# Reading mutations in a nanobody designed against an MmcQ/YjbR protein

The target is an MmcQ/YjbR family DNA-binding protein from the Rhizobium/Agrobacterium group: MRTEDLEKWAMSLPGAVESAHFGKRDFRVGKRIFMSLPEAGRAVVKFTPDQQKLFLETEPGVCAAVPGGWGAKGWTSVYFADAEEDIIGHVMETAWRNVAPKGLLKPAHQAE

The starting binder is a 112-residue nanobody: EVQLVESGGGLVQAGGSLRLSCVASGITIDGMFMAWYRQPPGNERDWVATIGVVLILYADSVKGRFTVSRDNAKNTLYLQMNSLEPEDTATYYCWDRNRRIWGQGTLVTVSS

Backbone model:
Amino acid sequence: MRTEDLEKWAMSLPGAVESAHFGKRDFRVGKRIFMSLPEAGRAVVKFTPDQQKLFLETEPGVCAAVPGGWGAKGWTSVYFADAEEDIIGHVMETAWRNVAPKGLLKPAHQAE
Amino acid sequence: EVQLVESGGGLVQAGGSLRLSCVASGITIDGMFMAWYRQPPGNERDWVATIGVVLILYADSVKGRFTVSRDNAKNTLYLQMNSLEPEDTATYYCWDRNRRIWGQGTLVTVSS
Repeated sequence: MRTEDLEKWAMSLPGAVESAHFGKRDFRVGKRIFMSLPEAGRAVVKFTPDQQKLFLETEPGVCAAVPGGWGAKGWTSVYFADAEEDIIGHVMETAWRNVAPKGLLKPAHQAE
Repeated sequence: EVQLVESGGGLVQAGGSLRLSCVASGITIDGMFMAWYRQPPGNERDWVATIGVVLILYADSVKGRFTVSRDNAKNTLYLQMNSLEPEDTATYYCWDRNRRIWGQGTLVTVSS
């Protein structure tokens, strides 16, 4: 998966904006970061510990805990370059949902 | 018993359209990260489209021609395929990413 595709997908999420400081890029919703790009081919997201456990078990070639106490709190590296797109989409939406304002979490499938 | 069952495949001429369905039983697809994959004859399985709660993603090869959707009340995932090309010939599978469950597949053959 190319960095351009990752960026396009991140910006497609409701309320998403990109920020950059000295070439370190992040993506935010409601002023909170849901994904950062500290280096080429690696993104960082914050999962809950339970979400992180799931992704580490099911996607060990794509997801890895950030070293040390930050990893224990749910900060997770995502190696997207060689990952399948549906994995990265799932990772990104999960991280976005963790910080998105409640008004943006409207279900698309409200009953009629 | 948990199943995903695809249907709607068949033989179609180039430029034609088909709509695939994937009916889930024993599980709900509401809130799940669902995908379509396809396996061309003699080739590996390729990602086609993904639908999450808010995120919808397409492979570049089908973008603008295929539309993924879901009806939570019918517990059914759809793939609308328009402007079909011979290169779209494959067995099409639905995939529940959260539960890692594949359907049995439905064959689509596009003749020139």

The target site includes helical residues around Trp9, Thr58 and the stretch from Glu85 to Arg97, along with loop residues such as Leu13, Pro14, Glu59, Glu84 and Leu105 to Gln110. Numbering is sequential along each chain and follows no antibody scheme.

All structures and outcomes here are computed, so experiments could show different effects on binding. Each variant is made from the incumbent, the best design so far, and compared with it. The first incumbent is the starting nanobody, which the prediction cannot place reliably on the target.

## 1. Phe33Met

What happens when the aromatic ring at position 33, in the binder's CDR1, becomes a flexible methionine?

The variant ranks worse. Both side chains are hydrophobic, but neither design has a dependable position on the target, so no contact explains the difference.

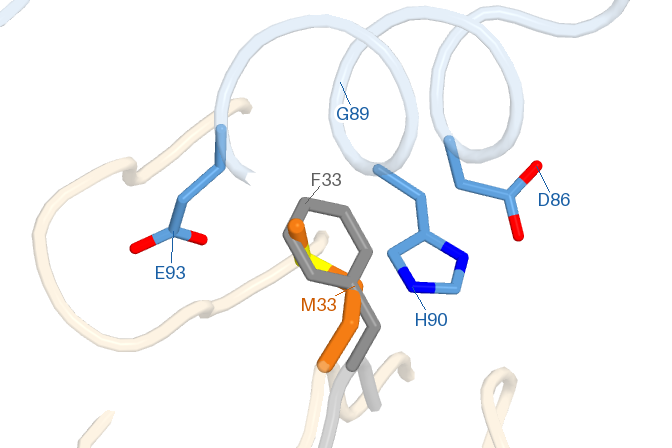
Phe33Met is shown with target Asp86, Gly89, His90 and Glu93; in the close-ups, old side chains are gray, new ones orange and target residues blue. Throughout, dashed lines are the polar contacts of just the one model drawn; the discussion ignores those that don't recur across predictions.

## 2. Thr28Ile, Phe33Ala, Val53Ala and Asn98Thr

How do four mutations spread over all three CDRs fare?

Together they come out behind in the prediction. They add hydrophobic bulk at 28, trim it at 33 and 53, and trade an amide for a hydroxyl at 98. Docking stays uncertain, and none can be blamed individually.

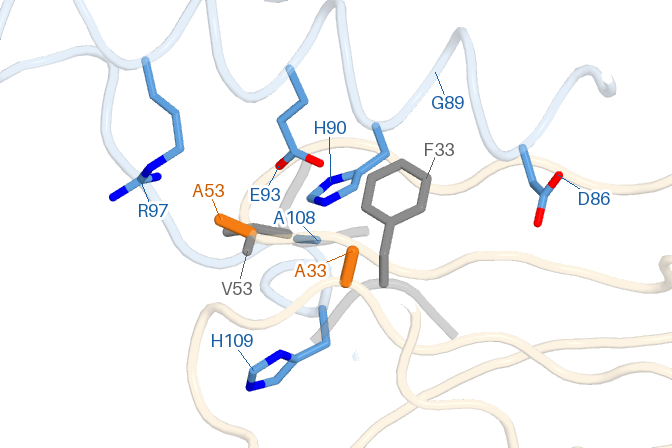
Val53Ala and Phe33Ala are shown with target residues including His90, Glu93, Arg97 and Ala108.

## 3. Arg97Lys

What is the effect of exchanging the binder's Arg97, in CDR3, for lysine?

Lysine ranks worse. It keeps the positive charge while giving up arginine's broad hydrogen-bonding head, but without a settled pose the result cannot be traced to any target partner.

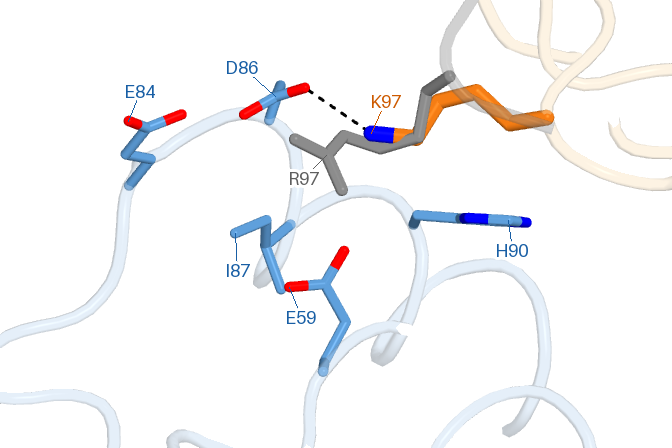
Binder Arg97Lys is shown with target Glu59, Glu84, Asp86, Ile87 and His90.

## 4. Asp30Asn, Val54Pro, Leu57Gln and Asn98Asp

What follows from moving a negative charge from CDR1 to CDR3 while putting proline and glutamine into CDR2?

This combination comes out behind. Proline restricts the backbone and removes its hydrogen-bond donor, and glutamine makes a hydrophobic position polar. The complex remains too ill-defined to say which mutation matters.

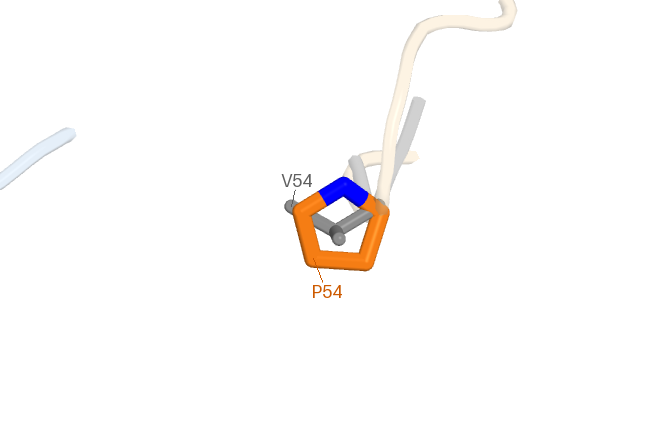
Val54Pro is shown with the old binder laid onto the new pose and no target residue close enough to draw.

## 5. Arg97Gly

How does the design respond to losing the side chain of its CDR3 Arg97?

It ranks worse. Glycine removes the charge and loosens the backbone, though there are no trustworthy contacts to link either effect to the outcome.

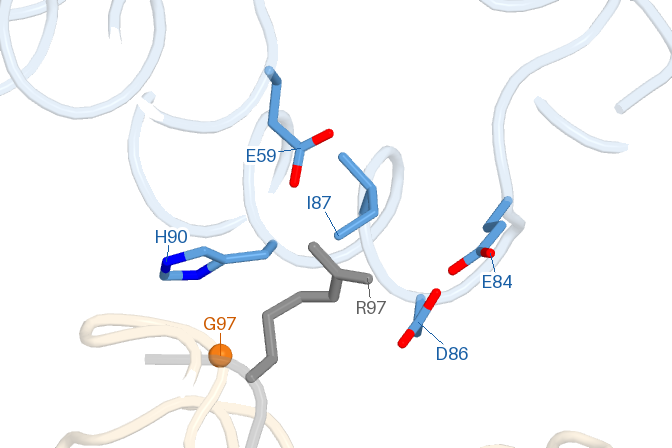
Binder Arg97Gly is shown with target Glu59, Glu84, Asp86, Ile87 and His90.

## 6. Asp30Asn

What does this CDR1 mutation from variant 4 do alone?

Asparagine leaves the design behind in the prediction. It removes a negative charge with little change in shape, and the nanobody still finds no definite place on the target.

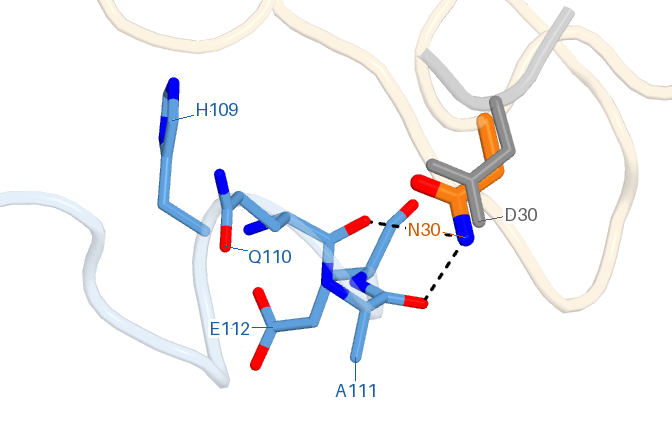
Asp30Asn is shown with target His109, Gln110, Ala111 and Glu112.

## 7. Thr50Phe

Where does a phenylalanine at position 50, at the start of the binder's CDR2, leave the design?

It ranks worse than the incumbent. A large ring replaces a small hydroxyl-bearing side chain, but both poses are too doubtful to reveal a cause.

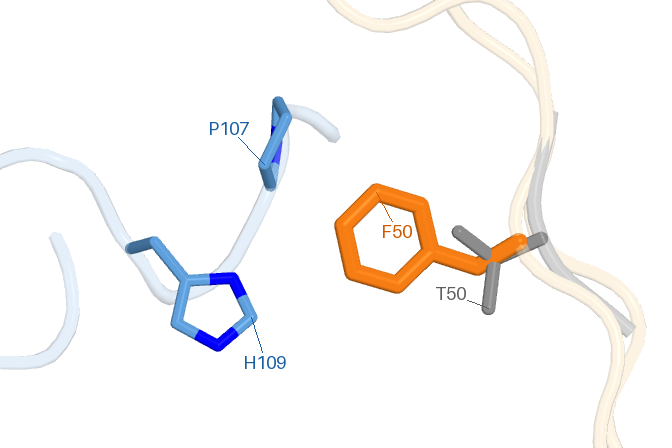
Thr50Phe is shown with target Pro107 and His109, with the old binder laid onto the new pose.

## 8. Leu55Asn

What happens when the binder's Leu55, in CDR2, becomes a polar residue of similar size?

The variant comes out behind. Hydrophobic surface gives way to an amide, whose partners, if any, cannot be read from so uncertain a complex.

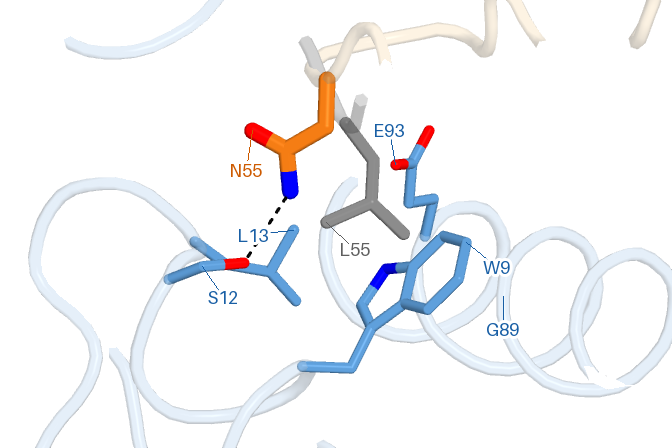
Leu55Asn is shown with target Trp9, Ser12, Leu13, Gly89 and Glu93.

## 9. Arg97Phe

How does an aromatic ring fare in place of the binder's Arg97?

Phenylalanine ranks worse, as lysine and glycine do. That hints at a preference for arginine itself, though no reliable pose is available to support the idea.

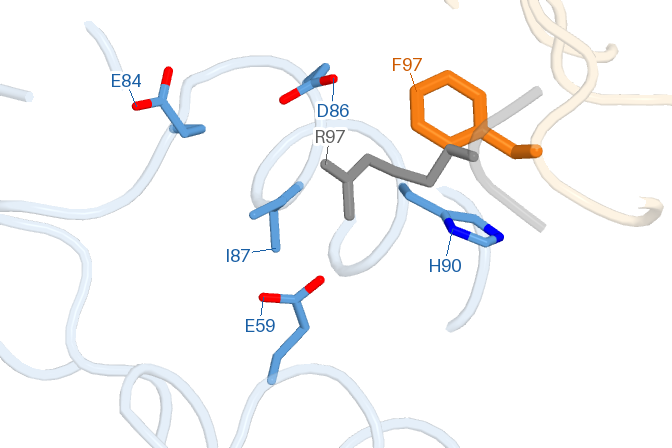
Binder Arg97Phe is shown with target Glu59, Glu84, Asp86, Ile87 and His90.

## 10. Phe33Ile, Thr50Glu, Leu57Val and Arg100Lys

What comes of adding an acid in CDR2 alongside three more conservative swaps across the CDRs?

The set comes out behind in the prediction. Positions 33 and 57 stay hydrophobic and 100 stays positive, but with docking unresolved, the new glutamate cannot be singled out either.

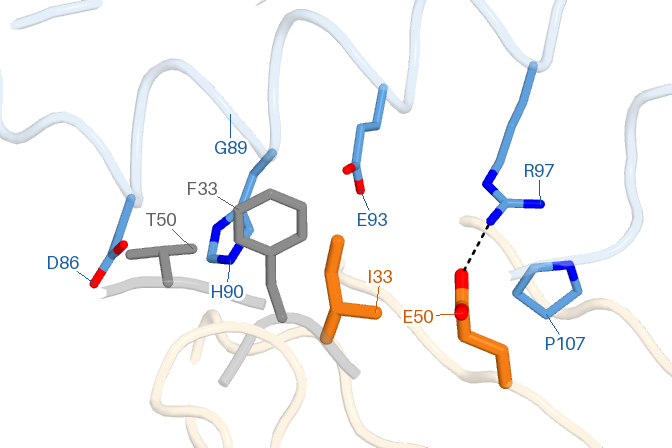
Phe33Ile and Thr50Glu are shown with target residues including Asp86, His90, Glu93 and Arg97.

## 11. Thr50Val

What if the binder's position 50 keeps its branched shape but has a methyl in place of the hydroxyl?

Valine ranks worse. The hydroxyl may have some value, but the placement of both designs is too unsure to show why.

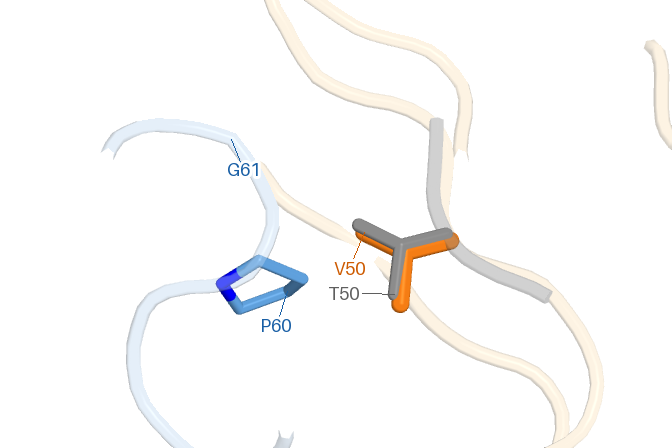
Thr50Val is shown with target Pro60 and Gly61, with the old binder laid onto the new pose.

## 12. Leu55Ala

What is the effect of shortening the binder's Leu55 to a methyl group?

Alanine comes out behind, and the starting sequence remains the incumbent. Together with the asparagine result, this suggests that hydrophobic bulk is useful here, although the pose is still unresolved.

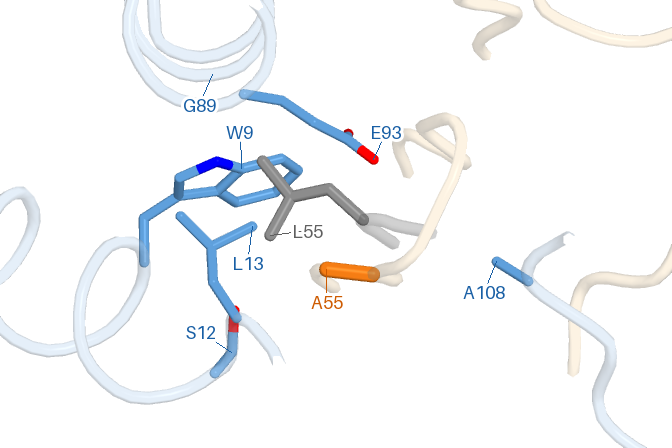
Leu55Ala is shown with target residues including Trp9, Leu13, Gly89 and Glu93.

## 13. Thr50Ser

What if the binder's position 50 keeps its hydroxyl but loses the methyl branch?

The variant ranks far better and becomes the incumbent. Where the threonine design has no reliable placement, this one docks with Ser50 hydrogen-bonded to target Asp86.

A hydroxyl is a good donor for a carboxylate, and a plausible reading is that this one must also fit a tight space. Threonine has the donor but carries an extra methyl, while valine and phenylalanine are bulkier than serine and offer no side-chain donor. The glutamate in variant 10 would bring like charges together, though it is never tested alone.

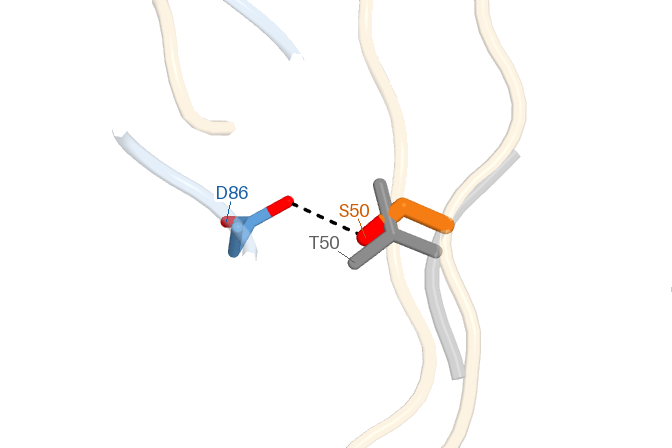
Thr50Ser is shown with target Asp86.

## 14. Leu57Phe

How does the Ser50 design respond when Leu57, in CDR2, becomes aromatic?

It ranks far worse, and leucine stays. Leu57 rests against target Trp9. Phenylalanine keeps that contact and also reaches target Glu85, Asp86 and Gly89, but the binder's framework loses ground: Tyr37 gives up its hydrogen bond to Glu84 and its packing against Asp86, and Trp47 parts from Trp9.

The ring probably crowds the acidic patch and shifts the framework. A residue can touch more of the target while the design as a whole suffers.

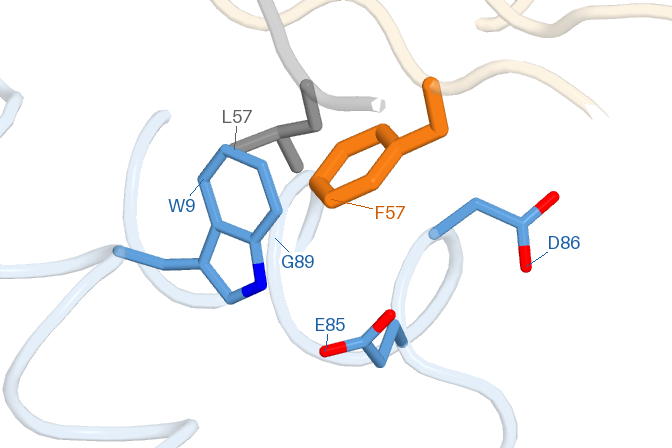
Leu57Phe is shown with target Trp9, Glu85, Asp86 and Gly89.

## 15. Arg100Val

What happens when the binder's Arg100, in CDR3, becomes a short hydrophobic residue?

Valine comes out behind in the prediction and is not kept. Arginine lies against target Thr58 and forms a salt bridge with Glu59, whereas valine only grazes Thr58. Losing both reach and charge pairing is the likely cost in this incumbent.

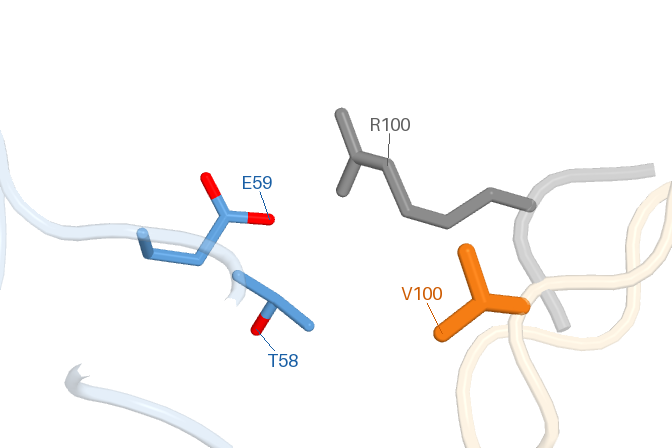
Arg100Val is shown with target Thr58 and Glu59.

## 16. Ala35Val

What do two extra methyl groups do at position 35, at the end of the binder's CDR1?

The design ranks far worse, so alanine remains. Ala35 just brushes target Asp86, while valine presses against it. The hydrogen bond from binder Ser50 to Asp86 disappears, as does the contact between binder Phe33 and target Glu93.

Valine seems to wedge nonpolar bulk against a carboxylate that needs polar partners. As at position 50, space beside Asp86 appears scarce.

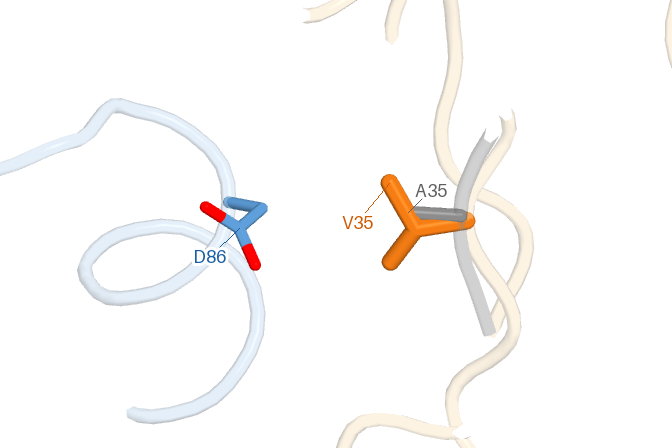
Ala35Val is shown with target Asp86.

## 17. Trp95His

How does a smaller, more polar ring fare at position 95 in the binder's CDR3?

Histidine ranks better, and this variant takes over as the incumbent. Trp95 donates a hydrogen bond to target Asp86, whereas His95 makes only glancing contact with it. Binder Arg97 also stops packing against Asp86.

These losses do not explain the improvement. The smaller ring might ease crowding near the aspartate, but that is conjecture.

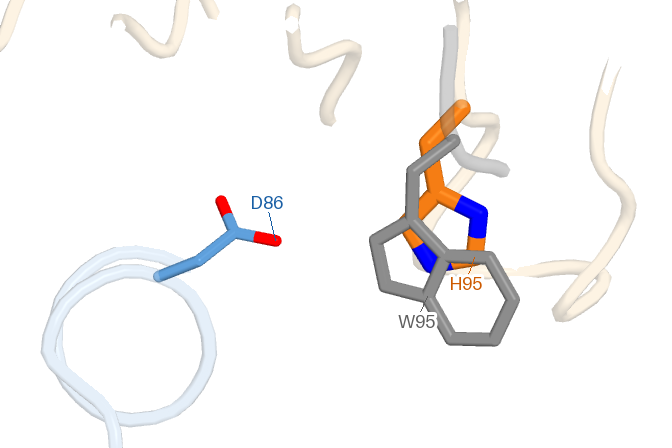
Trp95His is shown with target Asp86.

## 18. Met32Thr, Val53Leu, Arg99Asn and Arg100Val

What results from a threonine in CDR1, a longer hydrophobic side chain in CDR2 and the removal of two positive charges from CDR3?

The combination comes out ahead in the prediction, and all four mutations pass into the new incumbent. Binder positions 32 and 99 have no lasting contact with the target before or after. Leu53 keeps valine's backbone hydrogen bond to target Glu93 and its contact with target Arg97. It loses a backbone hydrogen bond with Ala108 but now lies against Leu105, Lys106 and Pro107, whose nonpolar portions should suit leucine.

Val100 sits against target Thr58 without the salt bridge to Glu59. Elsewhere, binder Arg97 regains its packing against Asp86, while Trp47 leaves target Trp9, and Ile51 and Ile56 leave Ala108.

The wider reach of Leu53 may help, but no variant isolates it. Since Arg100Val ranks worse alone in an earlier incumbent, either the other mutations outweigh its cost or that cost depends on the surrounding sequence.

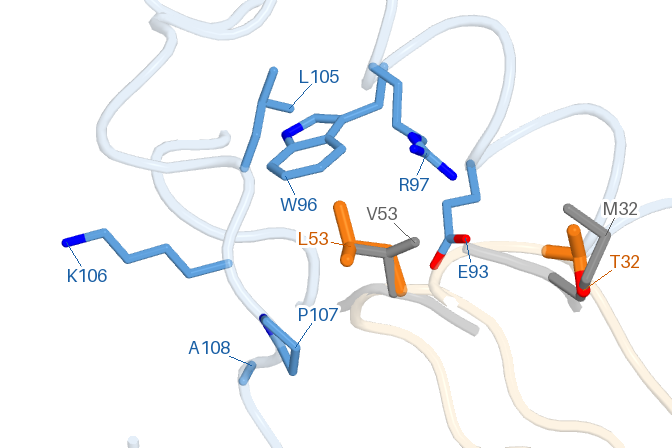
Val53Leu and Met32Thr are shown with target residues including Glu93, Arg97, Leu105, Lys106 and Pro107.

## 19. Phe33Asn

What happens when the ring at the binder's CDR1 position 33 becomes a small amide?

Asparagine ranks far worse and is not carried forward. Phe33 spreads across target Gly89, His90 and Glu93. Asn33 retains only His90, to which it adds a hydrogen bond, while binder Asn98 loses its own hydrogen bond to that histidine.

The design thus swaps one His90 partner for another and gives up coverage of the helix. A broad, flat ring probably suits the surface left open by a glycine, which would also fit the poorer result with methionine in the starting design.

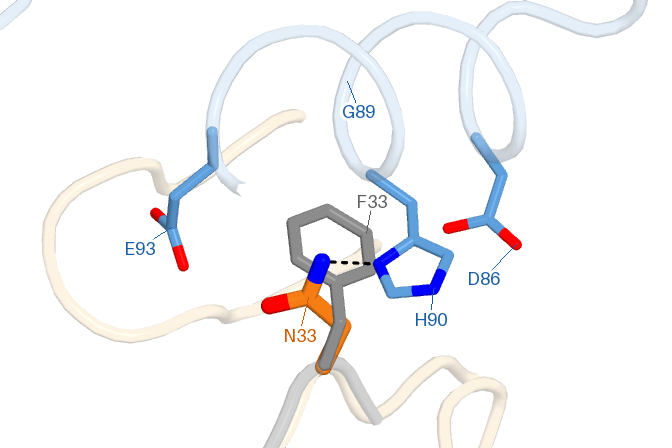
Phe33Asn is shown with target Asp86, Gly89, His90 and Glu93.

## What this target wants from a binder

The best design overall is variant 18, carrying Met32Thr, Thr50Ser, Val53Leu, Trp95His, Arg99Asn and Arg100Val. It ranks far better than the start, and its interface is predicted with confidence.

Its sequence is: EVQLVESGGGLVQAGGSLRLSCVASGITIDGTFMAWYRQPPGNERDWVASIGLVLILYADSVKGRFTVSRDNAKNTLYLQMNSLEPEDTATYYCHDRNNVIWGQGTLVTVSS

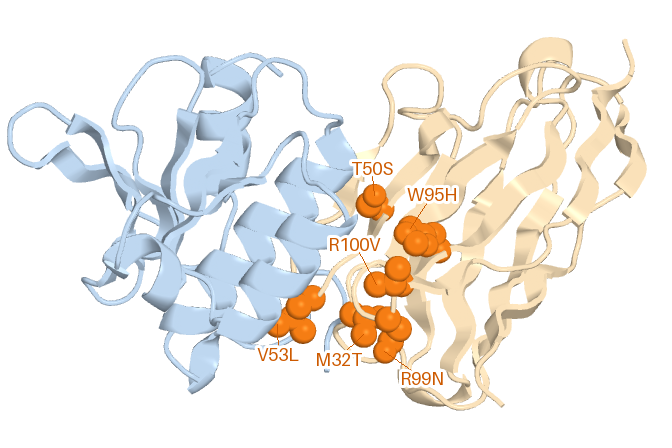
The whole final complex is shown with the target pale blue, the binder pale orange and the side chains that differ from the start as orange spheres.

The predictions favor well-placed polar partners around target Asp86. Binder Ser50 hydrogen-bonds to it, framework Tyr37 bonds to both Glu84 and Asp86, and Trp47 lies along the same acidic stretch. The binder's Arg97 forms salt bridges with Glu59 and Asp86 and rests against Ile87 and His90. Nearby, alanine is preferred to valine at 35, and histidine to tryptophan at 95.

Along the rest of that helix, the predictions favor hydrophobic cover combined with hydrogen bonds. Binder Phe33 covers Gly89, His90 and Glu93, with Asn98 bonding to His90. The backbone of binder residues 53 to 55 bonds to Glu93, and that of Gly31 to target Arg97. CDR2 supplies aliphatic side chains: Leu53 against target Arg97 and Leu105 to Pro107, Val54 against Pro14 and Trp96, Leu55 against Leu13 and Gly89, Ile56 against His109, and Leu57 against Trp9. Binder Val100 meets Thr58, though valine there comes out ahead only in combination.

The predictions disfavor extra bulk at binder positions 35, 50 and 57, small or polar replacements for Phe33 and Leu55, and substitutes for the binder's Arg97. The comparisons at 55 and 97 come from uncertain poses and deserve the most caution. Above all, avoid gaining a contact at one position by disturbing its neighbors' hydrogen bonds to Glu84, Asp86 or His90.